Q: A tryptophan sits in a loop just ahead of the paired cysteines of thioredoxin-like protein slr0233. How does a nanobody fit around it?

The target: MAVKKQFANFAEMLAGSPKPVLVDFYATWCGPCQMMAPILEQVGSHLRQQIQVVKIDTDKYPAIATQYQIQSLPTLVLFKQGQPVHRMEGVQQAAQLIQQLQVFV

The starting nanobody: EVQLVESGGGVVQPGGSLRLSCAASGFTISTAERYWYRQAAGIERELIASIKTDGSTDYADSVKGRFTISRDNSENTMYLQMNSLRAEDTGLYYCVKVDQSRGEPYAVRIVWGQGTLVTVSS

A model of the two together, with the target as the first chain:
Amino acid sequence: MAVKKQFANFAEMLAGSPKPVLVDFYATWCGPCQMMAPILEQVGSHLRQQIQVVKIDTDKYPAIATQYQIQSLPTLVLFKQGQPVHRMEGVQQAAQLIQQLQVFV
Amino acid sequence: EVQLVESGGGVVQPGGSLRLSCAASGFTISTAERYWYRQAAGIERELIASIKTDGSTDYADSVKGRFTISRDNSENTMYLQMNSLRAEDTGLYYCVKVDQSRGEPYAVRIVWGQGTLVTVSS
């Protein structure tokens, strides 16, 4: 019950967002995920008007991680109007991530 | 090809003990970092114990001193010895294999078992 409710709220957030949503799937024990955090702040600041950045702790929301078949961390998924449109696994350099995301915004 | 199968769960009274097993196939257990997670109904997954390739172990504060992770390389099996069990230890217990990518892009890859249920009730 609670897990289904949390997933429904996430899906509603994605569908209702007027901007593409970049979701960072991570875990607190994950070293590469820690490397990605400052990169995402840089990218989010650069693209502030074009995307919304959301972080999902896969240990807190395991049903969401399962739904999107998250098997490596970090995994970034770009959503437009609730649908995944681009997926990037592992640590991304800021400039490369910006270039990839600008294709979709 | 990589599979993890948990066993040893069951119903036990508070203060009791259980030993969980995680049989591995498709890889050699000593070559990977291995973890135990638990999840109570409606609650987040909790990382509770780890054993690294060099044999070093770490534990969540909630289980430290009561739980012991170990492995038997000849049986390709990891274990979790759970002593002094409490009601709050009730949950689904998963064993997990974590591999760290050595090339670009830098990542961790996770393989989960099916889980084994532990119920601590009076």
């Amino acid at each position: 019950m609670a897990v289904k409710k949390q997933f429904a709220n996430f899906a509603e957030m994605l569908a209702g967002s007027p901007k593409p949503v970049l979701v960072d799937f991570y875990a607190t024990w994950c070293g590469p995920c820690q490397m990605m955090a400052p990169i995402l702040e840089q990218v989010g600041s650069h693209l502030r008007q074009q995307i919304q950045v959301v972080k999902i702790d896969t240990d807190k929301y395991p049903a969401i991680a399962t739904q999107y078949q998250i098997q490596s961390l970090p995994t970034l998924v770009l959503f437009k109007q609730g649908q995944p449109v681009h997926r990037m696994e592992g640590v991304q350099q800021a400039a490369q991530l910006i270039q990839q995301l600008q294709v979709f915004v | 090809e990589v599979q993890l199968v948990e066993s040893g769960g069951g119903v036990v009274q508070p203060g009791g003990s259980l030993r969980l097993s995680c049989a591995a196939s498709g890889f050699t257990i000593s070559t990977a970092e291995r973890y135990w997670y638990r999840q109570a109904a409606g609650i987040e997954r909790e990382l509770i114990a780890s054993i690294k390739t060099d044999g070093s172990t770490d534990y969540a504060d909630s289980v430290k001193g009561r739980f012991t992770i170990s492995r038997d390389n000849s049986e390709n099996t990891m274990y979790l010895q759970m002593n002094s069990l409490r009601a709050e230890d009730t949950g689904l217990y998963y064993c997990v294999k974590v591999d760290q990518s050595r090339g670009e892009p830098y990542a961790v890859r996770i393989v989960w078992g099916q889980g084994t249920l532990v119920t601590v009730s009076s």

A: All structures and outcomes here are computed rather than measured, with each effect drawn from comparing predicted interfaces. Numbering runs sequentially along each chain, without an antibody scheme.

That tryptophan is target W29. The binder's L47, V98, V108 and I110 rest against it, and its Y37 hydrogen-bonds to target W29 and D59. Binder framework residues E44 and R45 meet the patch formed by target D59, K60 and P62. In the CDR3 loop, binder Y106, V108 and I110 pair backbone to backbone with target V91, L73 and Q71, respectively. Each round makes a replacement in the template, meaning the best design so far.

Q: How does Y to W at position 106 change predicted binding?

A: It erodes it severely. Binder Y106 lies against target P32, M35 and V91, whereas the tryptophan variant has no reliable modelled placement. The larger ring may be hard to accommodate, though no dependable new contacts are available to show that.

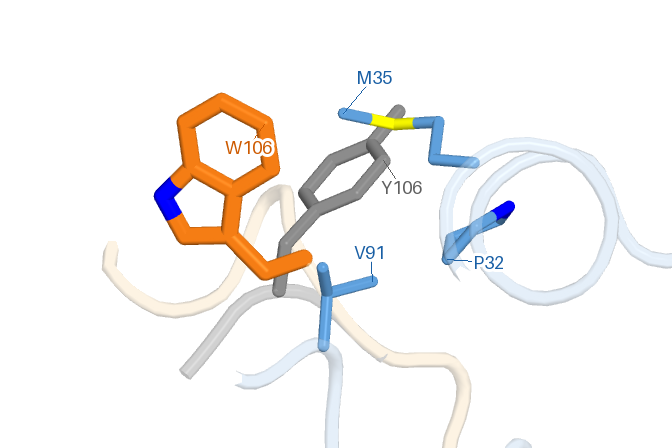
Y to W at position 106, with the old side chain gray, the new one orange, and target P32, M35 and V91 blue. The close-ups each come from a single predicted structure, whose polar contacts are dashed; some don't hold up in repeat predictions, and the text doesn't count them.

Q: Where does Y to W at position 35, in CDR1, stand relative to the template?

A: Ahead in the predictions, so it becomes the template. Binder Y35 makes no consistent contact, but W35 reaches target W29, while binder V98 loses its own contact there. The broader ring probably gives the target's tryptophan a better surface to lean on.

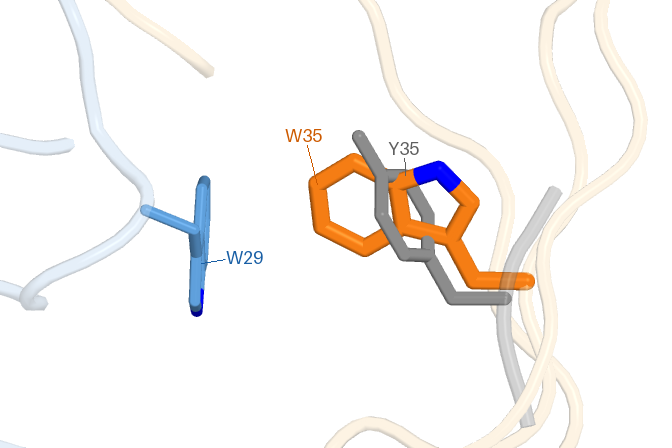
Y to W at position 35, beside target W29.

Q: What is the expected affinity change for P to K at position 105, in CDR3?

A: A decrease, so proline stays. Binder P105 sits against target G90, while lysine only grazes target V91. A flexible, charged chain may offer little in exchange for that compact fit.

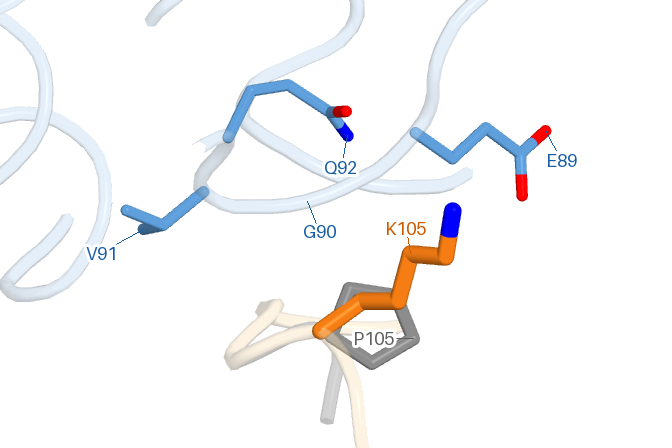
P to K at position 105, with target E89, G90, V91 and Q92.

Q: Would I to P at position 110 improve on the template?

A: No, it is a large predicted setback. Binder I110 touches target W29 and makes a backbone hydrogen bond with target Q71; with proline, the complex has no trustworthy arrangement. Proline lacks an amide hydrogen and restricts the backbone, either of which could upset that pairing.

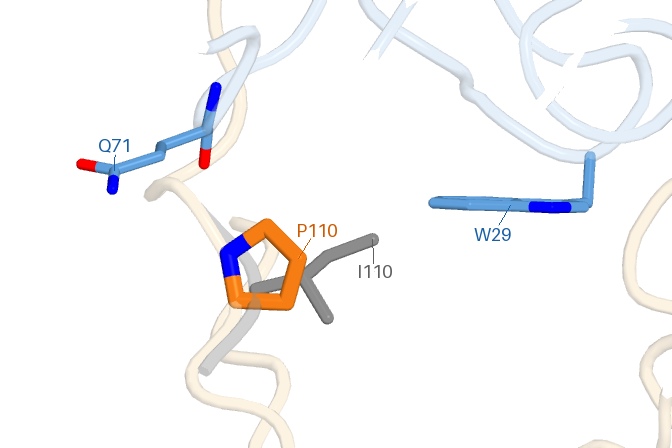
I to P at position 110, laid onto the template's pose, with target W29 and Q71.

Q: How does W to E at position 35 stack up against the template?

A: Far behind it in modelled binding. Binder W35 covers target W29, and the glutamate variant cannot be placed with confidence. A carboxylate is presumably a poor substitute for a broad ring next to this largely nonpolar side chain.

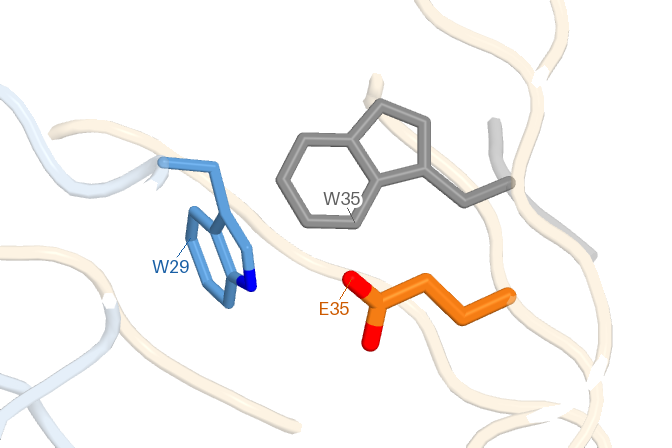
W to E at position 35, with target W29.

Q: What does I to M at position 110 do to predicted binding?

A: It boosts it, and M110 is carried forward. Methionine keeps isoleucine's contact with target W29 and its backbone bond to target Q71, and also reaches target L73. Its unbranched, flexible chain may settle more comfortably between the two hydrophobic residues.

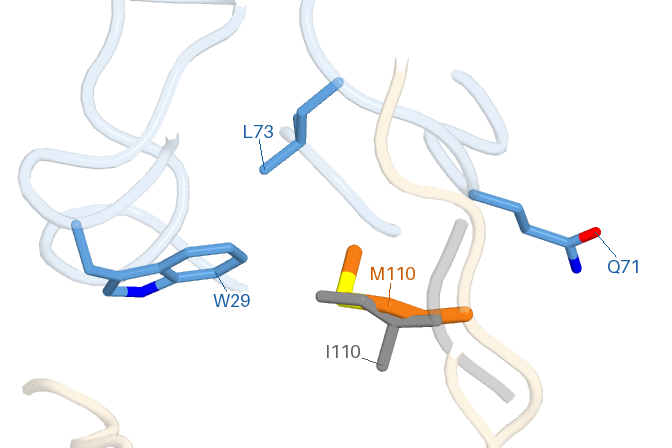
I to M at position 110, with target W29, Q71 and L73.

Q: With W35 and M110 in the binder, where does Y to W at position 106 stand?

A: Behind the template, as computed. Tryptophan holds on to target V91 through both packing and the backbone bond, but gives up tyrosine's contacts with target P32 and M35. Tyrosine's shape seems to suit that helical surface better, and it stays.

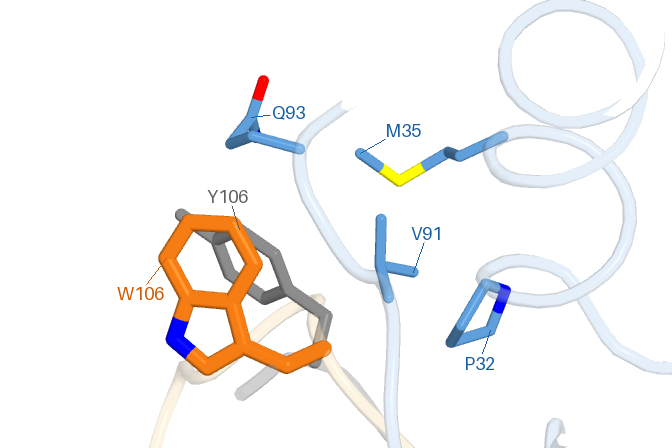
Y to W at position 106, with target P32, M35, V91 and Q93.

Q: What affinity change is expected from W to D at position 35?

A: A large decrease. Aspartate has no lasting contact where tryptophan meets target W29. Binder Y37 also loses its hydrogen bond and packing with target D59, and binder L47 comes off target W29. A short, charged residue here appears to unsettle the neighbouring framework contacts too.

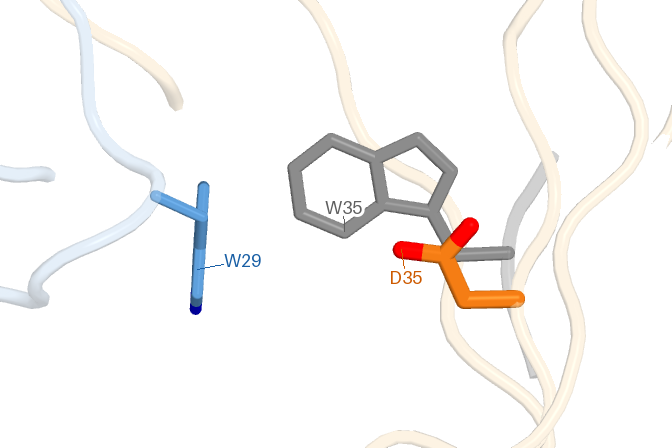
W to D at position 35, with target W29.

Q: Would W to S at position 35 make a better binder?

A: No, the prediction is a major setback. Serine does not engage target W29. Binder V98 regains that residue and binder V108 picks up target C30 and L73, but binder R45 loses its packing and salt bridge with target D59. Since serine is neutral, the missing ring looks like the problem it shares with the acidic replacements.

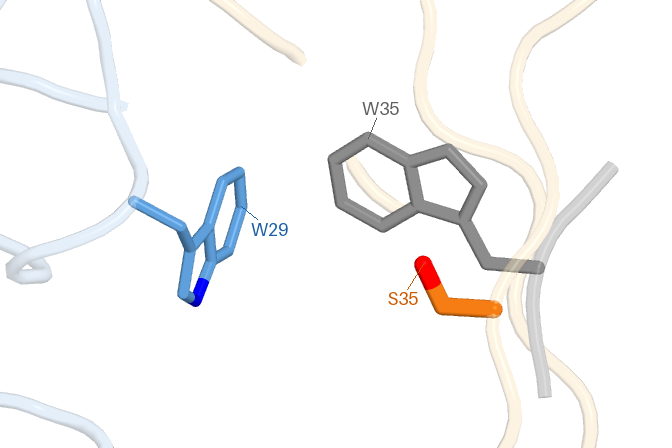
W to S at position 35, with target W29.

Q: How does V to Y at position 108, in CDR3, compare with the template?

A: Far behind it in the predictions. Binder V108 nestles against target W29 and P32 while its backbone bonds to target L73. The tyrosine variant finds no convincing placement, plausibly because so large a ring cannot fit while the backbones stay paired.

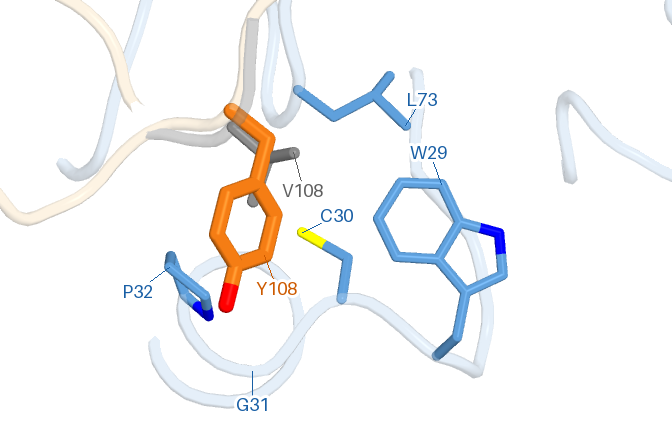
V to Y at position 108, with target W29, C30, G31, P32 and L73.

Q: How does P to Y at position 105 affect modelled binding?

A: It leaves it about as is, and the template keeps proline. Tyrosine trades the contact with target G90 for one with target Q92. That new packing may compensate in a way lysine's glancing touch does not.

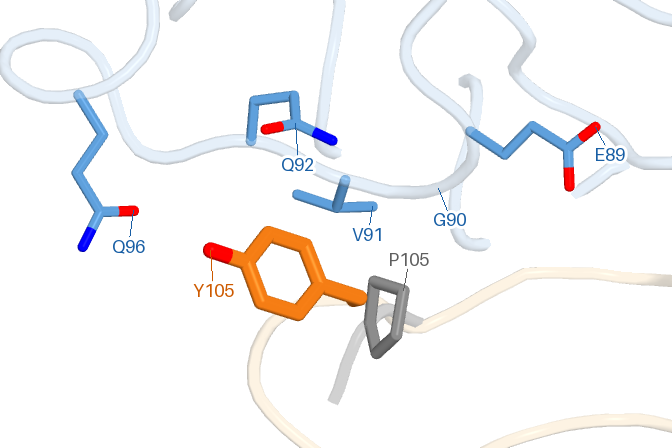
P to Y at position 105, with target E89, G90, V91, Q92 and Q96.

Q: Where does A to V at position 107, in CDR3, place the design?

A: Ahead in predicted binding, and it becomes the template. Alanine only brushes target P32, L73 and G90, whereas valine rests properly against G90. Glycine has no side chain, so valine's extra methyl groups probably fill space over the target's backbone.

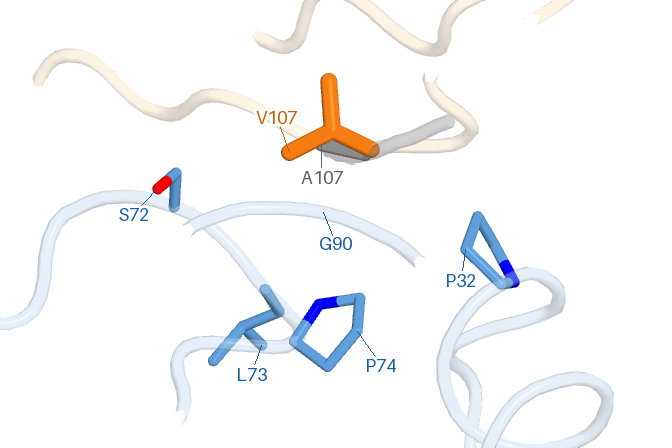
A to V at position 107, with target P32, S72, L73, P74 and G90.

Q: What is the expected affinity change for going back, M to I at position 110?

A: A decrease, so methionine remains. In this template both residues touch target W29 and L73 and bond to the backbone of target Q71. The contacts do not explain the difference, and merely reaching L73 cannot be methionine's whole advantage.

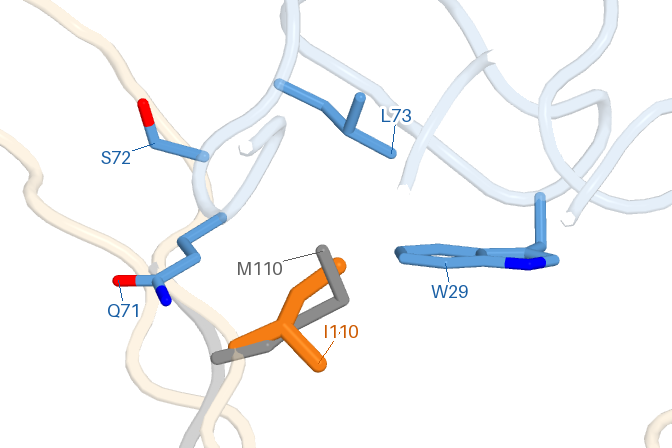
M to I at position 110, with target W29, Q71, S72 and L73.

Q: Would Q to V at position 100, in CDR3, be an improvement?

A: No, it is computed to be a lateral change, and glutamine stays. Neither residue has a persistent contact with the target. Binder Y106 gains one with target G31, without evident benefit.

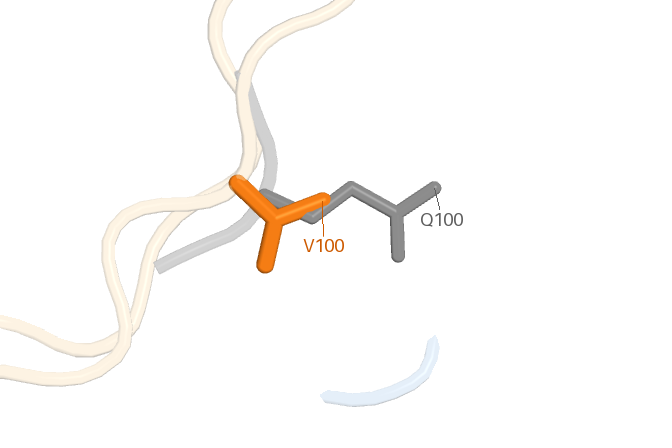
Q to V at position 100, with no target residue close enough to draw.

Q: How does M to D at position 110 stack up?

A: Far behind the template in the modelling. Methionine lies against target W29 and L73, while the aspartate variant has no dependable bound arrangement. Burying a charge between those residues would likely mean shedding water for little return.

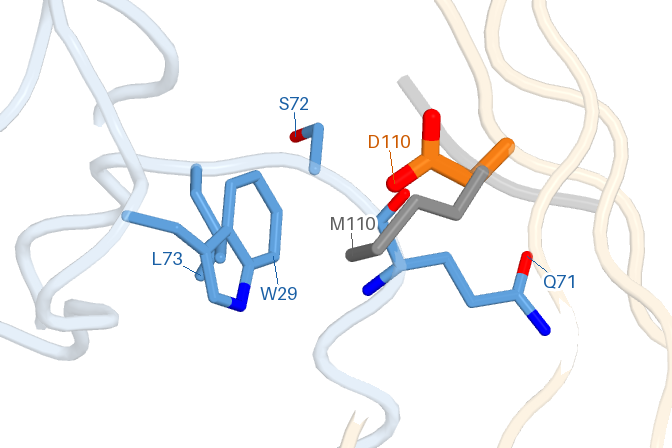
M to D at position 110, laid onto the template's pose, with target W29, Q71, S72 and L73.

Q: How does R to M at position 34, in CDR1, change predicted binding?

A: It boosts it, and M34 joins the template. Neither arginine nor methionine makes steady contact with the target, so the contacts leave this unexplained. An indirect effect on neighbouring binder W35 is possible, but speculative.

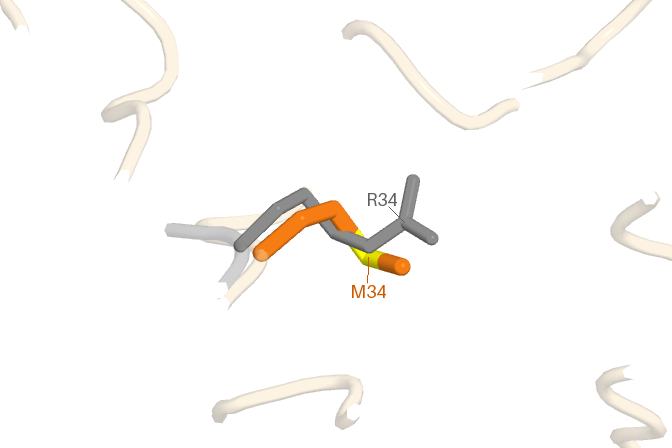
R to M at position 34, with no target residue close enough to draw.

Q: Where does Y to G at position 106 stand relative to the template?

A: Behind it in predicted binding, so tyrosine is kept. Glycine preserves the backbone bond to target V91 but has nothing to lay against target P32, M35 and V91. This suggests that the ring contributes beyond the backbone pairing.

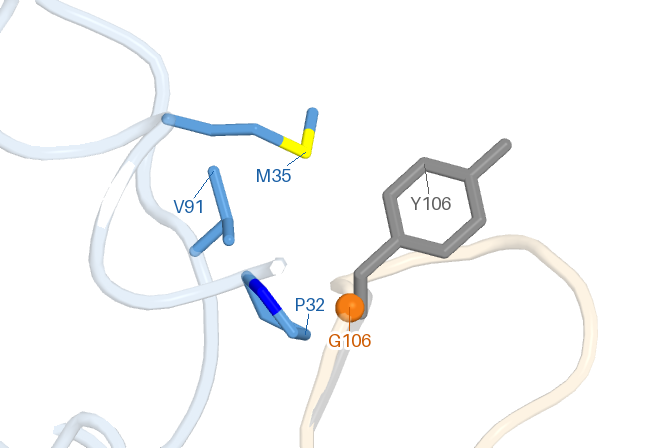
Y to G at position 106, with target P32, M35 and V91.

Q: Which design ranks highest overall?

A: The one combining R to M at position 34, Y to W at position 35, A to V at position 107 and I to M at position 110. It is predicted to bind far better than the start, with a confidently modelled interface.

Its sequence: EVQLVESGGGVVQPGGSLRLSCAASGFTISTAEMWWYRQAAGIERELIASIKTDGSTDYADSVKGRFTISRDNSENTMYLQMNSLRAEDTGLYYCVKVDQSRGEPYVVRMVWGQGTLVTVSS

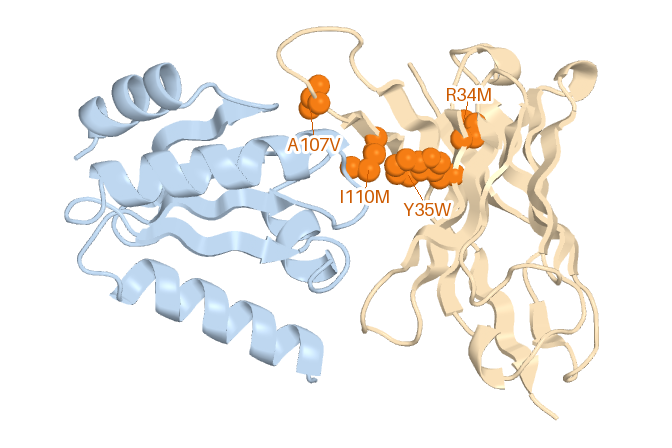
The whole final complex, target pale blue and binder pale orange, with side chains that differ from the start as orange spheres.

Q: What does this target want from a binder?

A: The predictions favor a nonpolar enclosure for target W29: tryptophan at binder position 35, compact valine at 108 and methionine at 110, alongside binder L47. They also favor a CDR3 whose backbone pairs with target V91, L73 and Q71, with tyrosine at 106 over target P32 and M35, and valine at 107 against target G90. Binder Y37 and R45 supply hydrogen bonds and a salt bridge at target D59, though no round varies them. Methionine is preferred to arginine at binder position 34 for unclear reasons, while 100 tolerates valine and 105 tolerates tyrosine.

On the binder, the predictions argue against small or acidic residues at 35, lysine at 105, tryptophan or glycine at 106, tyrosine's bulk at 108, and proline or aspartate at 110.